# Mutating a minibinder against a response regulator receiver protein

The target is a response regulator receiver protein from Syntrophobacter fumaroxidans, or possibly one domain of it.

Target sequence: MRSFGGLRAGFQGVVMALVLVLDDERDACQLMARIISSFGHEVKAFTDSEEALKWVTRVEPDLALLDVGLRGSYGIDVVDRFLRIRPKLKAILITGYPSMATAGEAFHSGTLDLLVKPVELDELEARVRLALGLIK

Starting binder sequence: MTKEERDLILYNELYAYVSAIVEDKMKNEGMEHKDIIFDISKKLEDDLNEDGTKVFIKVAFDIREAQ

Modelled complex:
Amino acid sequence: MRSFGGLRAGFQGVVMALVLVLDDERDACQLMARIISSFGHEVKAFTDSEEALKWVTRVEPDLALLDVGLRGSYGIDVVDRFLRIRPKLKAILITGYPSMATAGEAFHSGTLDLLVKPVELDELEARVRLALGLIK
Amino acid sequence: MTKEERDLILYNELYAYVSAIVEDKMKNEGMEHKDIIFDISKKLEDDLNEDGTKVFIKVAFDIREAQ
């Protein structure tokens, strides 16, 4: 039971995390899920923020990757809702349209990191590992 | 001057500017880091283009990590 509540010590240099991916663009969401899985993590992917929010009431992911330009809501408002349910959840916002307003709001929301598209695979892997506490 | 050189210059200037404000407001006004960065983002809204905004994002999160 305690082994399921967070990152577990397993084999040396192998840590599997549960990563939530939220992106309302289905193809982009599927691509991101495949990329994160290729880093060795388990992925639960959503294209709908309400379904993702319902899911986090039942399951605590180690990290959330959220696209800021989500349809039907601003990504920053979604981060706020995730953090109300799971105050210790690590959330990374990803945006194709950076603005000073987005930067300030992301920082104000308690977002762990803000990534600007396009994000290179090596950079994405490093940022995810950093967020999960696997590197310094 | 290359784009990379301009971005580095801007980074150093923004880092110095933002960190000084953050230090002062936290110490002397009891503000939280997140509120200070938000205020700075509004103040600089018209001063930075897209490239400058990317630099500001890096600066803001780097300053948080330094705390």

All structures and binding outcomes described here are computed predictions, and none has been measured.

Round 1. The binder mutation Glu45→Lys ranks far worse than the starting design, which serves as the reference until a variant outranks it. Glu45, in the binder's second helix, rests against target Met100, and with lysine the binder cannot be placed reliably. Methionine is uncharged, so this contact does not explain why reversing the charge costs so much.

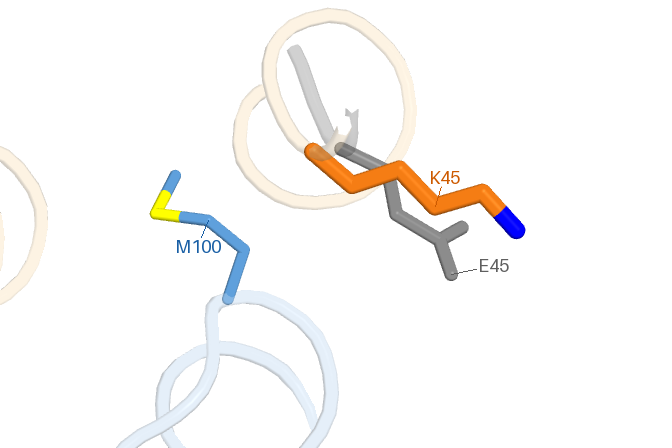
Glu45→Lys beside target Met100, with the old side chain in gray, the new one in orange and the target residue in blue. In every panel, a dashed line is a polar contact in that particular model; some don't hold up in repeat predictions, and the text doesn't count them.

Round 2. Ile57→Leu, in the binder's third helix, is predicted to impair binding. Leucine keeps isoleucine's contacts with target Ala103 and Leu114 and adds Phe107. Other contacts shift in both directions, with binder Phe61 losing target Leu114 and binder Leu44 gaining target Met100, for example. The different branching may disturb the fit of neighboring side chains, and Ile57 stays.

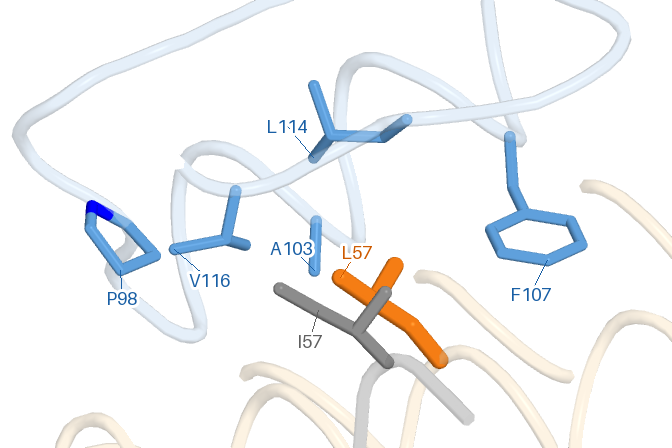
Ile57→Leu among target Pro98, Ala103, Phe107, Leu114 and Val116.

Round 3. Ser41→Phe ranks about level with the reference and is not kept. In the second helix, serine touches only target Met100, whereas the ring also reaches Ala103, Gly104 and Phe107. Salt bridges appear elsewhere, but some packing is lost, including that of binder Phe56 with target Ala103. The gains and losses may cancel.

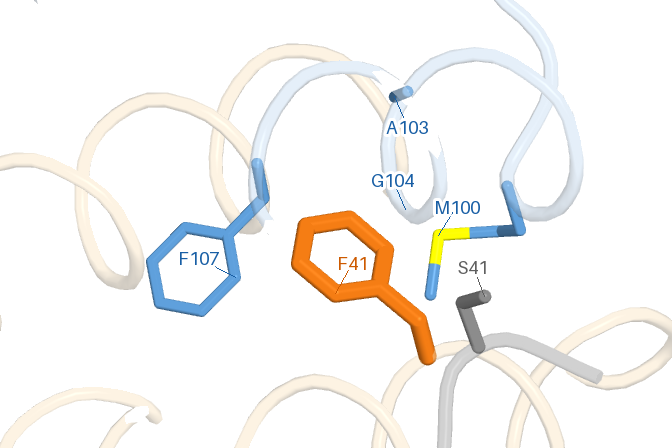
Ser41→Phe with target Met100, Ala103, Gly104 and Phe107.

Round 4. Phe38→His is inferior by the score. Phenylalanine, on the binder's second helix, lies across target Gly104, Glu105 and His108, and histidine loses the Glu105 contact. A more polar ring probably covers this stretch of target helix less well.

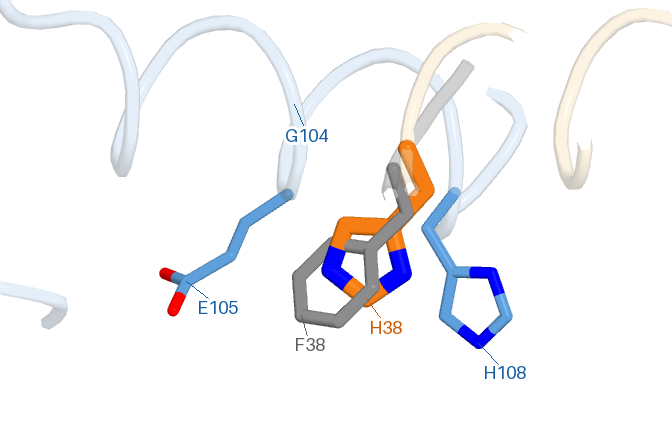
Phe38→His facing target Gly104, Glu105 and His108.

Round 5. Lys34→Arg, also in the second helix, ranks worse. Both side chains are positively charged and both lean on target Phe107 and His108. The contacts offer no explanation, though arginine's broader tip may be harder to accommodate.

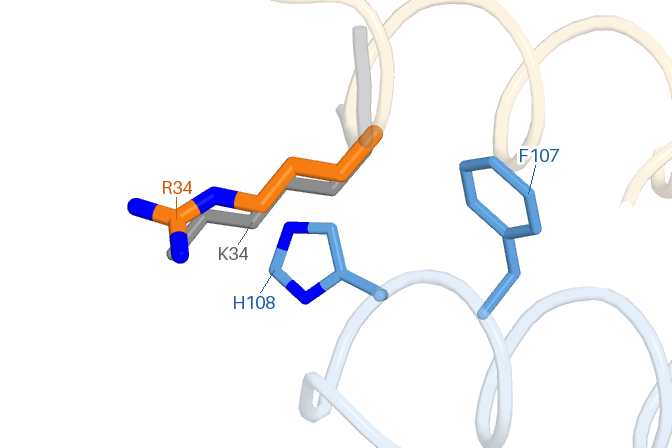
Lys34→Arg next to target Phe107 and His108.

Round 6. Phe61→Trp is predicted to be harmful. From the third helix, phenylalanine meets target Phe107, Leu112, Asp113 and Leu114. Tryptophan retains only Asp113 and picks up Leu130, while binder Arg64 stops packing against target Leu112. The double ring seems too bulky to sit where the single ring does.

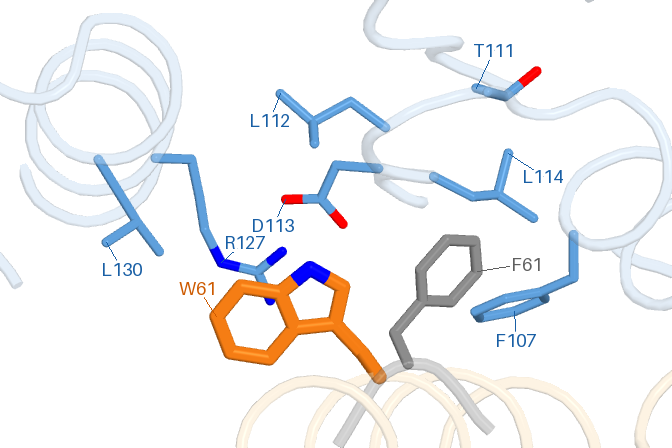
Phe61→Trp amid target residues including Phe107, Leu112, Asp113, Leu114 and Leu130.

Round 7. Glu45→Arg is far inferior by the score. The glutamate's contact with target Met100 gives way to a complex with no dependable arrangement. Both positive replacements have now fared badly, which suggests that charge matters here, perhaps through interactions within the binder itself.

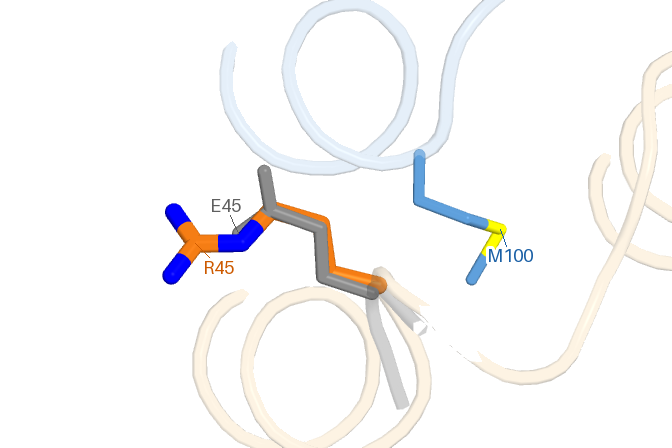
Glu45→Arg near target Met100.

Round 8. Lys34→Phe is predicted to impair binding severely. Lysine lies along target Phe107 and His108, but the variant's position is too uncertain to assign contacts. Taken with the arginine result, this hints that a slender, flexible chain suits the site better than a wide, flat group.

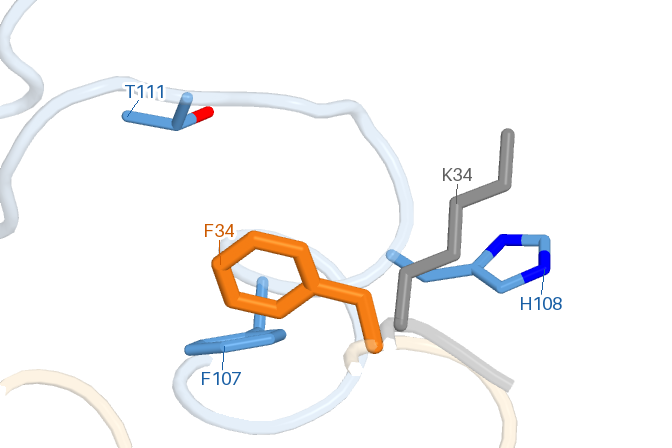
Lys34→Phe, with the variant superimposed on the earlier design's pose, beside target Phe107, His108 and Thr111.

Round 9. Leu48→Gln ranks far worse. Leucine, in a binder loop, is one of several residues surrounding target Met100, and with glutamine no trustworthy docking emerges. A polar amide is probably a poor substitute for hydrocarbon next to that greasy side chain.

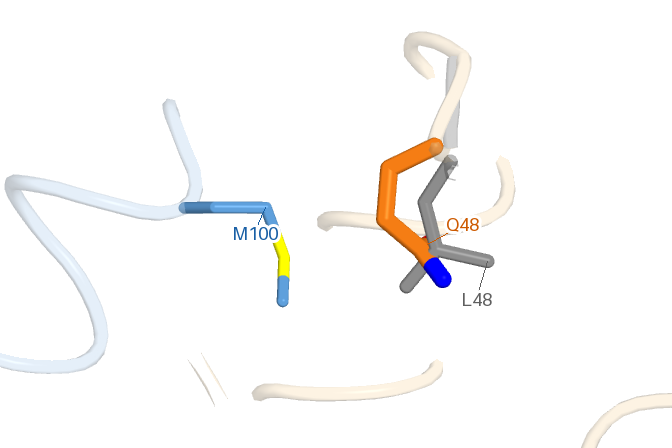
Leu48→Gln by target Met100, with the variant overlaid on the earlier design's pose.

Round 10. Phe38→Leu is predicted to improve binding, and the variant becomes the reference. Leucine touches the same target residues as phenylalanine: Gly104, Glu105 and His108. Glycine leaves a shallow spot on a helix, where a compact nonpolar side chain may settle better than either ring tried here.

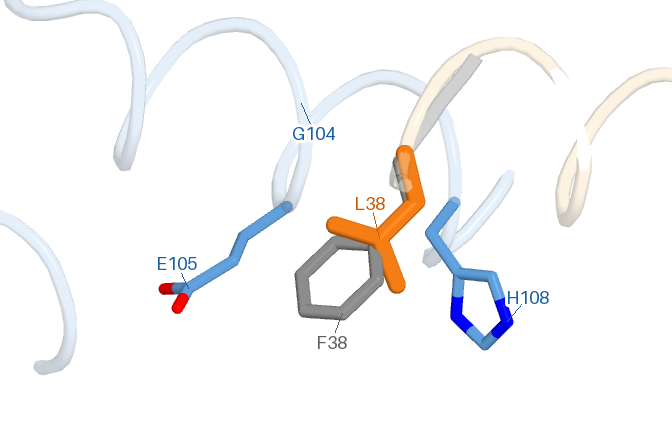
Phe38→Leu against target Gly104, Glu105 and His108.

Round 11. Ile37→Val is predicted to be harmless but brings no gain, so isoleucine stays. Either residue reaches target Phe107 from the second helix, suggesting that isoleucine's extra carbon contributes little.

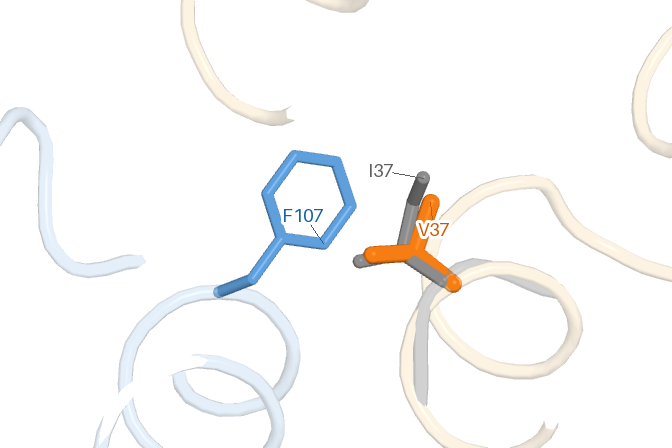
Ile37→Val alongside target Phe107.

Round 12. His33→Trp is superior by the score and joins Leu38 in the reference. In the Leu38 design, this second-helix histidine only grazes target Phe107, whereas tryptophan rests against it. Binder Ile57 also gains contact with that ring as binder Lys34 and Phe61 lose it, and Phe61 trades target Leu112 for Leu130. The larger aromatic surface plausibly covers Phe107 better, though the rearrangement may contribute too.

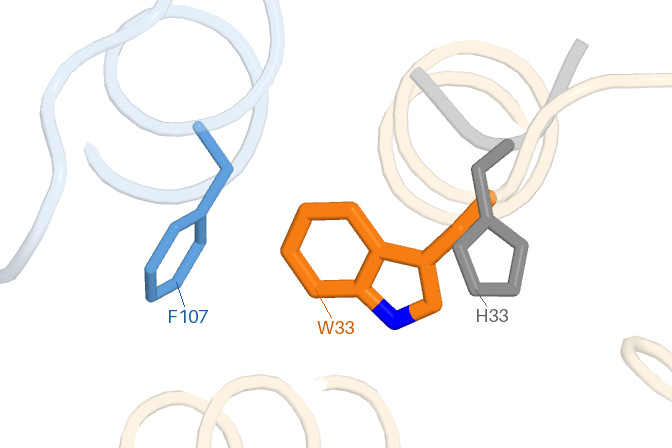
His33→Trp next to target Phe107.

Round 13. Asp35→Leu ranks far worse than the new reference. Aspartate, in the second helix, forms a hydrogen bond with target His108, which a leucine side chain cannot do. The binder is modelled in a different pose, with Leu35 against target Ile76, Val79 and Asp80. Losing the polar link while adding a greasy patch may favor this displacement.

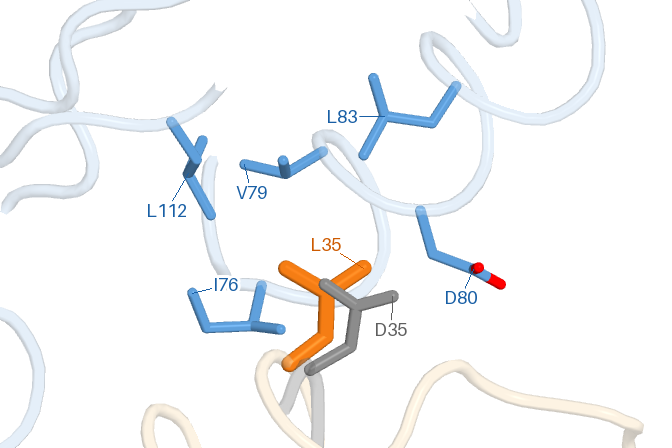
Asp35→Leu, with the old binder overlaid on the new pose, near target Ile76, Val79, Asp80, Leu83 and Leu112.

Round 14. Phe61→Met is predicted to be helpful and is carried forward with Trp33 and Leu38. Phenylalanine by now touches target Asp113 and Leu130; methionine keeps Asp113 and exchanges Leu130 for Phe107. Its flexible, nonpolar chain may fit where rigid rings sit awkwardly. Elsewhere, binder Glu45 loses contact with target Met100, so that particular contact appears dispensable.

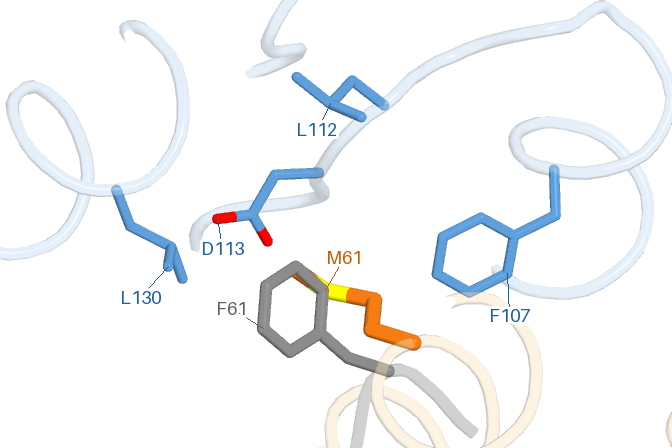
Phe61→Met among target Phe107, Leu112, Asp113 and Leu130.

Round 15. Leu38→Phe, a return to the starting residue, is inferior by the score. Its target partners remain Gly104, Glu105 and His108, but binder Phe56 parts from target Ala103, perhaps because the ring holds the helices slightly apart. The preference for leucine thus holds in two different backgrounds, and Leu38 stays.

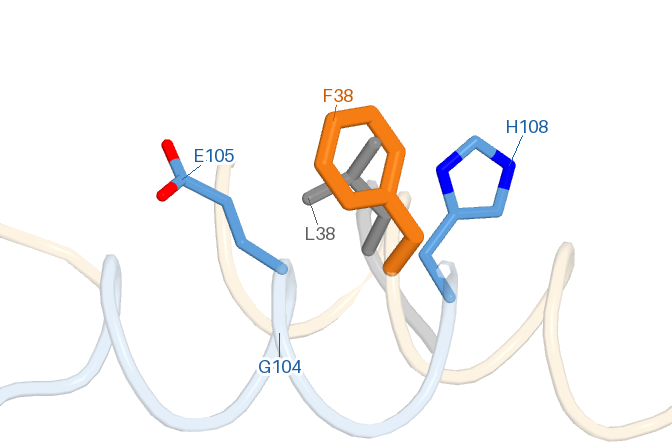
Leu38→Phe opposite target Gly104, Glu105 and His108.

Round 16. Met61→Glu is predicted to be very harmful. Glutamate keeps the contact with target Phe107, drops Asp113 and forms a salt bridge with Arg127. Among other shifts, binder Leu38 loses target Glu105 and binder Phe56 loses target Ala103. The salt bridge probably cannot repay the cost of putting a negative charge near nonpolar residues and an aspartate.

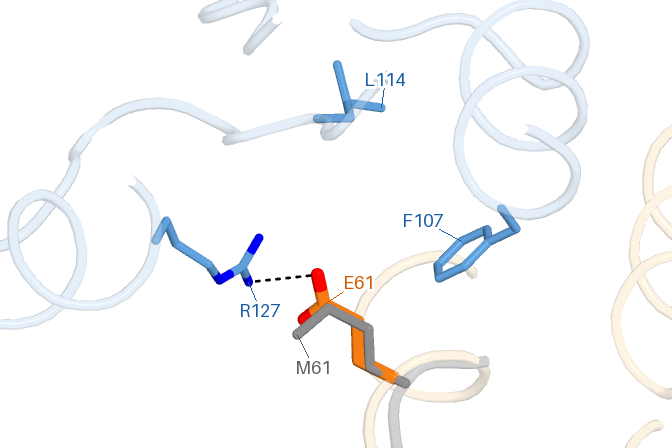
Met61→Glu, with the old binder superimposed on the new pose, beside target Phe107, Leu114 and Arg127.

Round 17. Lys54→Pro ranks far worse. Lysine lies against target Val116, which proline hardly reaches, and binder Arg64 loses its packing with target Leu112. Proline also lacks a backbone amide hydrogen and restricts the chain, so it may distort the binder's third helix.

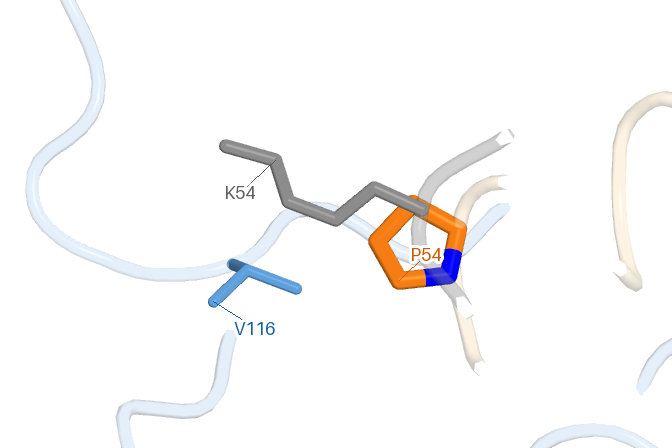
Lys54→Pro close to target Val116.

Round 18. Asp35→Asn is predicted to be neutral, and the reference keeps aspartate. Both side chains form a hydrogen bond with target His108. Set beside the leucine result, this suggests that the position needs a hydrogen-bonding group more than a negative charge.

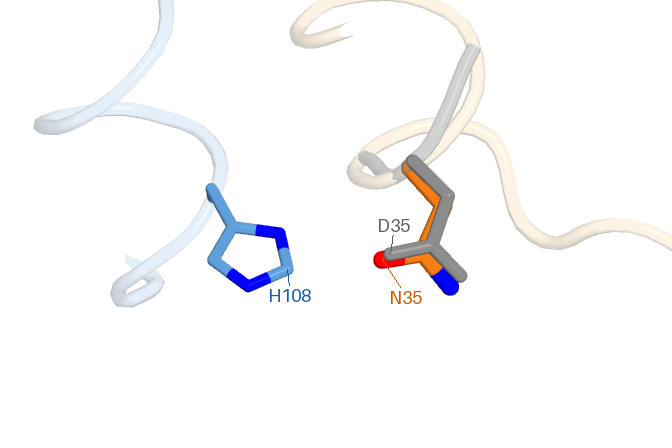
Asp35→Asn with target His108.

The best design overall is the reference established in round 14, His33→Trp/Phe38→Leu/Phe61→Met. It ranks far better than the starting design, and its interface is predicted with confidence.

Final binder sequence: MTKEERDLILYNELYAYVSAIVEDKMKNEGMEWKDIILDISKKLEDDLNEDGTKVFIKVAMDIREAQ

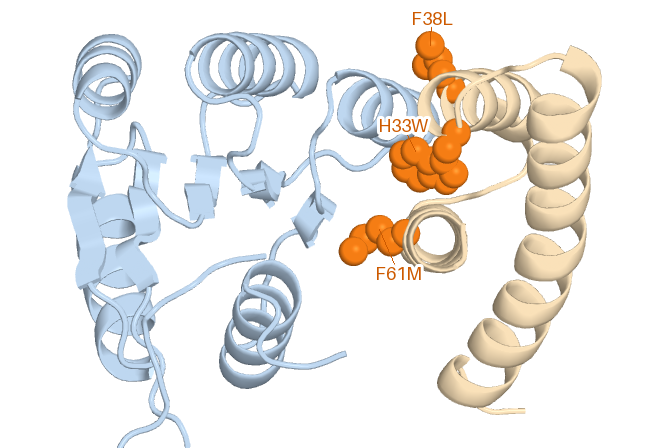
The whole final complex, with the target in pale blue, the binder in pale orange and the mutated side chains Trp33, Leu38 and Met61 as orange spheres.

The predictions favor a binder that wraps mostly nonpolar side chains around the target helix bearing Met100 and Phe107. Binder Trp33, Ile37, Ile57, Ala60 and Met61 surround target Phe107, while binder Ser41, Leu44, Leu48, Thr53 and Phe56 enclose target Met100. Binder Lys54 and Ile57 extend the interface to the target strand at Val116 and Leu114. Hydrogen bonds run from binder Asp35 to target His108 and from binder Arg64 to the backbone of target Leu112.

On the binder, the favored choices are a large aromatic at position 33, a compact aliphatic residue at 38, a flexible nonpolar chain at 61 and a hydrogen-bonding group at 35. Lys34, Glu45, Leu48, Lys54 and Ile57 each outrank the replacements tried, while valine at 37 and phenylalanine at 41 are tolerated without benefit.

The predictions argue against a positive charge at 45, a polar amide at 48, proline at 54, leucine at 35 or 57, broad side chains at 34, and tryptophan or a negative charge at 61. They appear to reward a close fit around the target helix, since extra contacts or a new salt bridge alone do not ensure a better rank.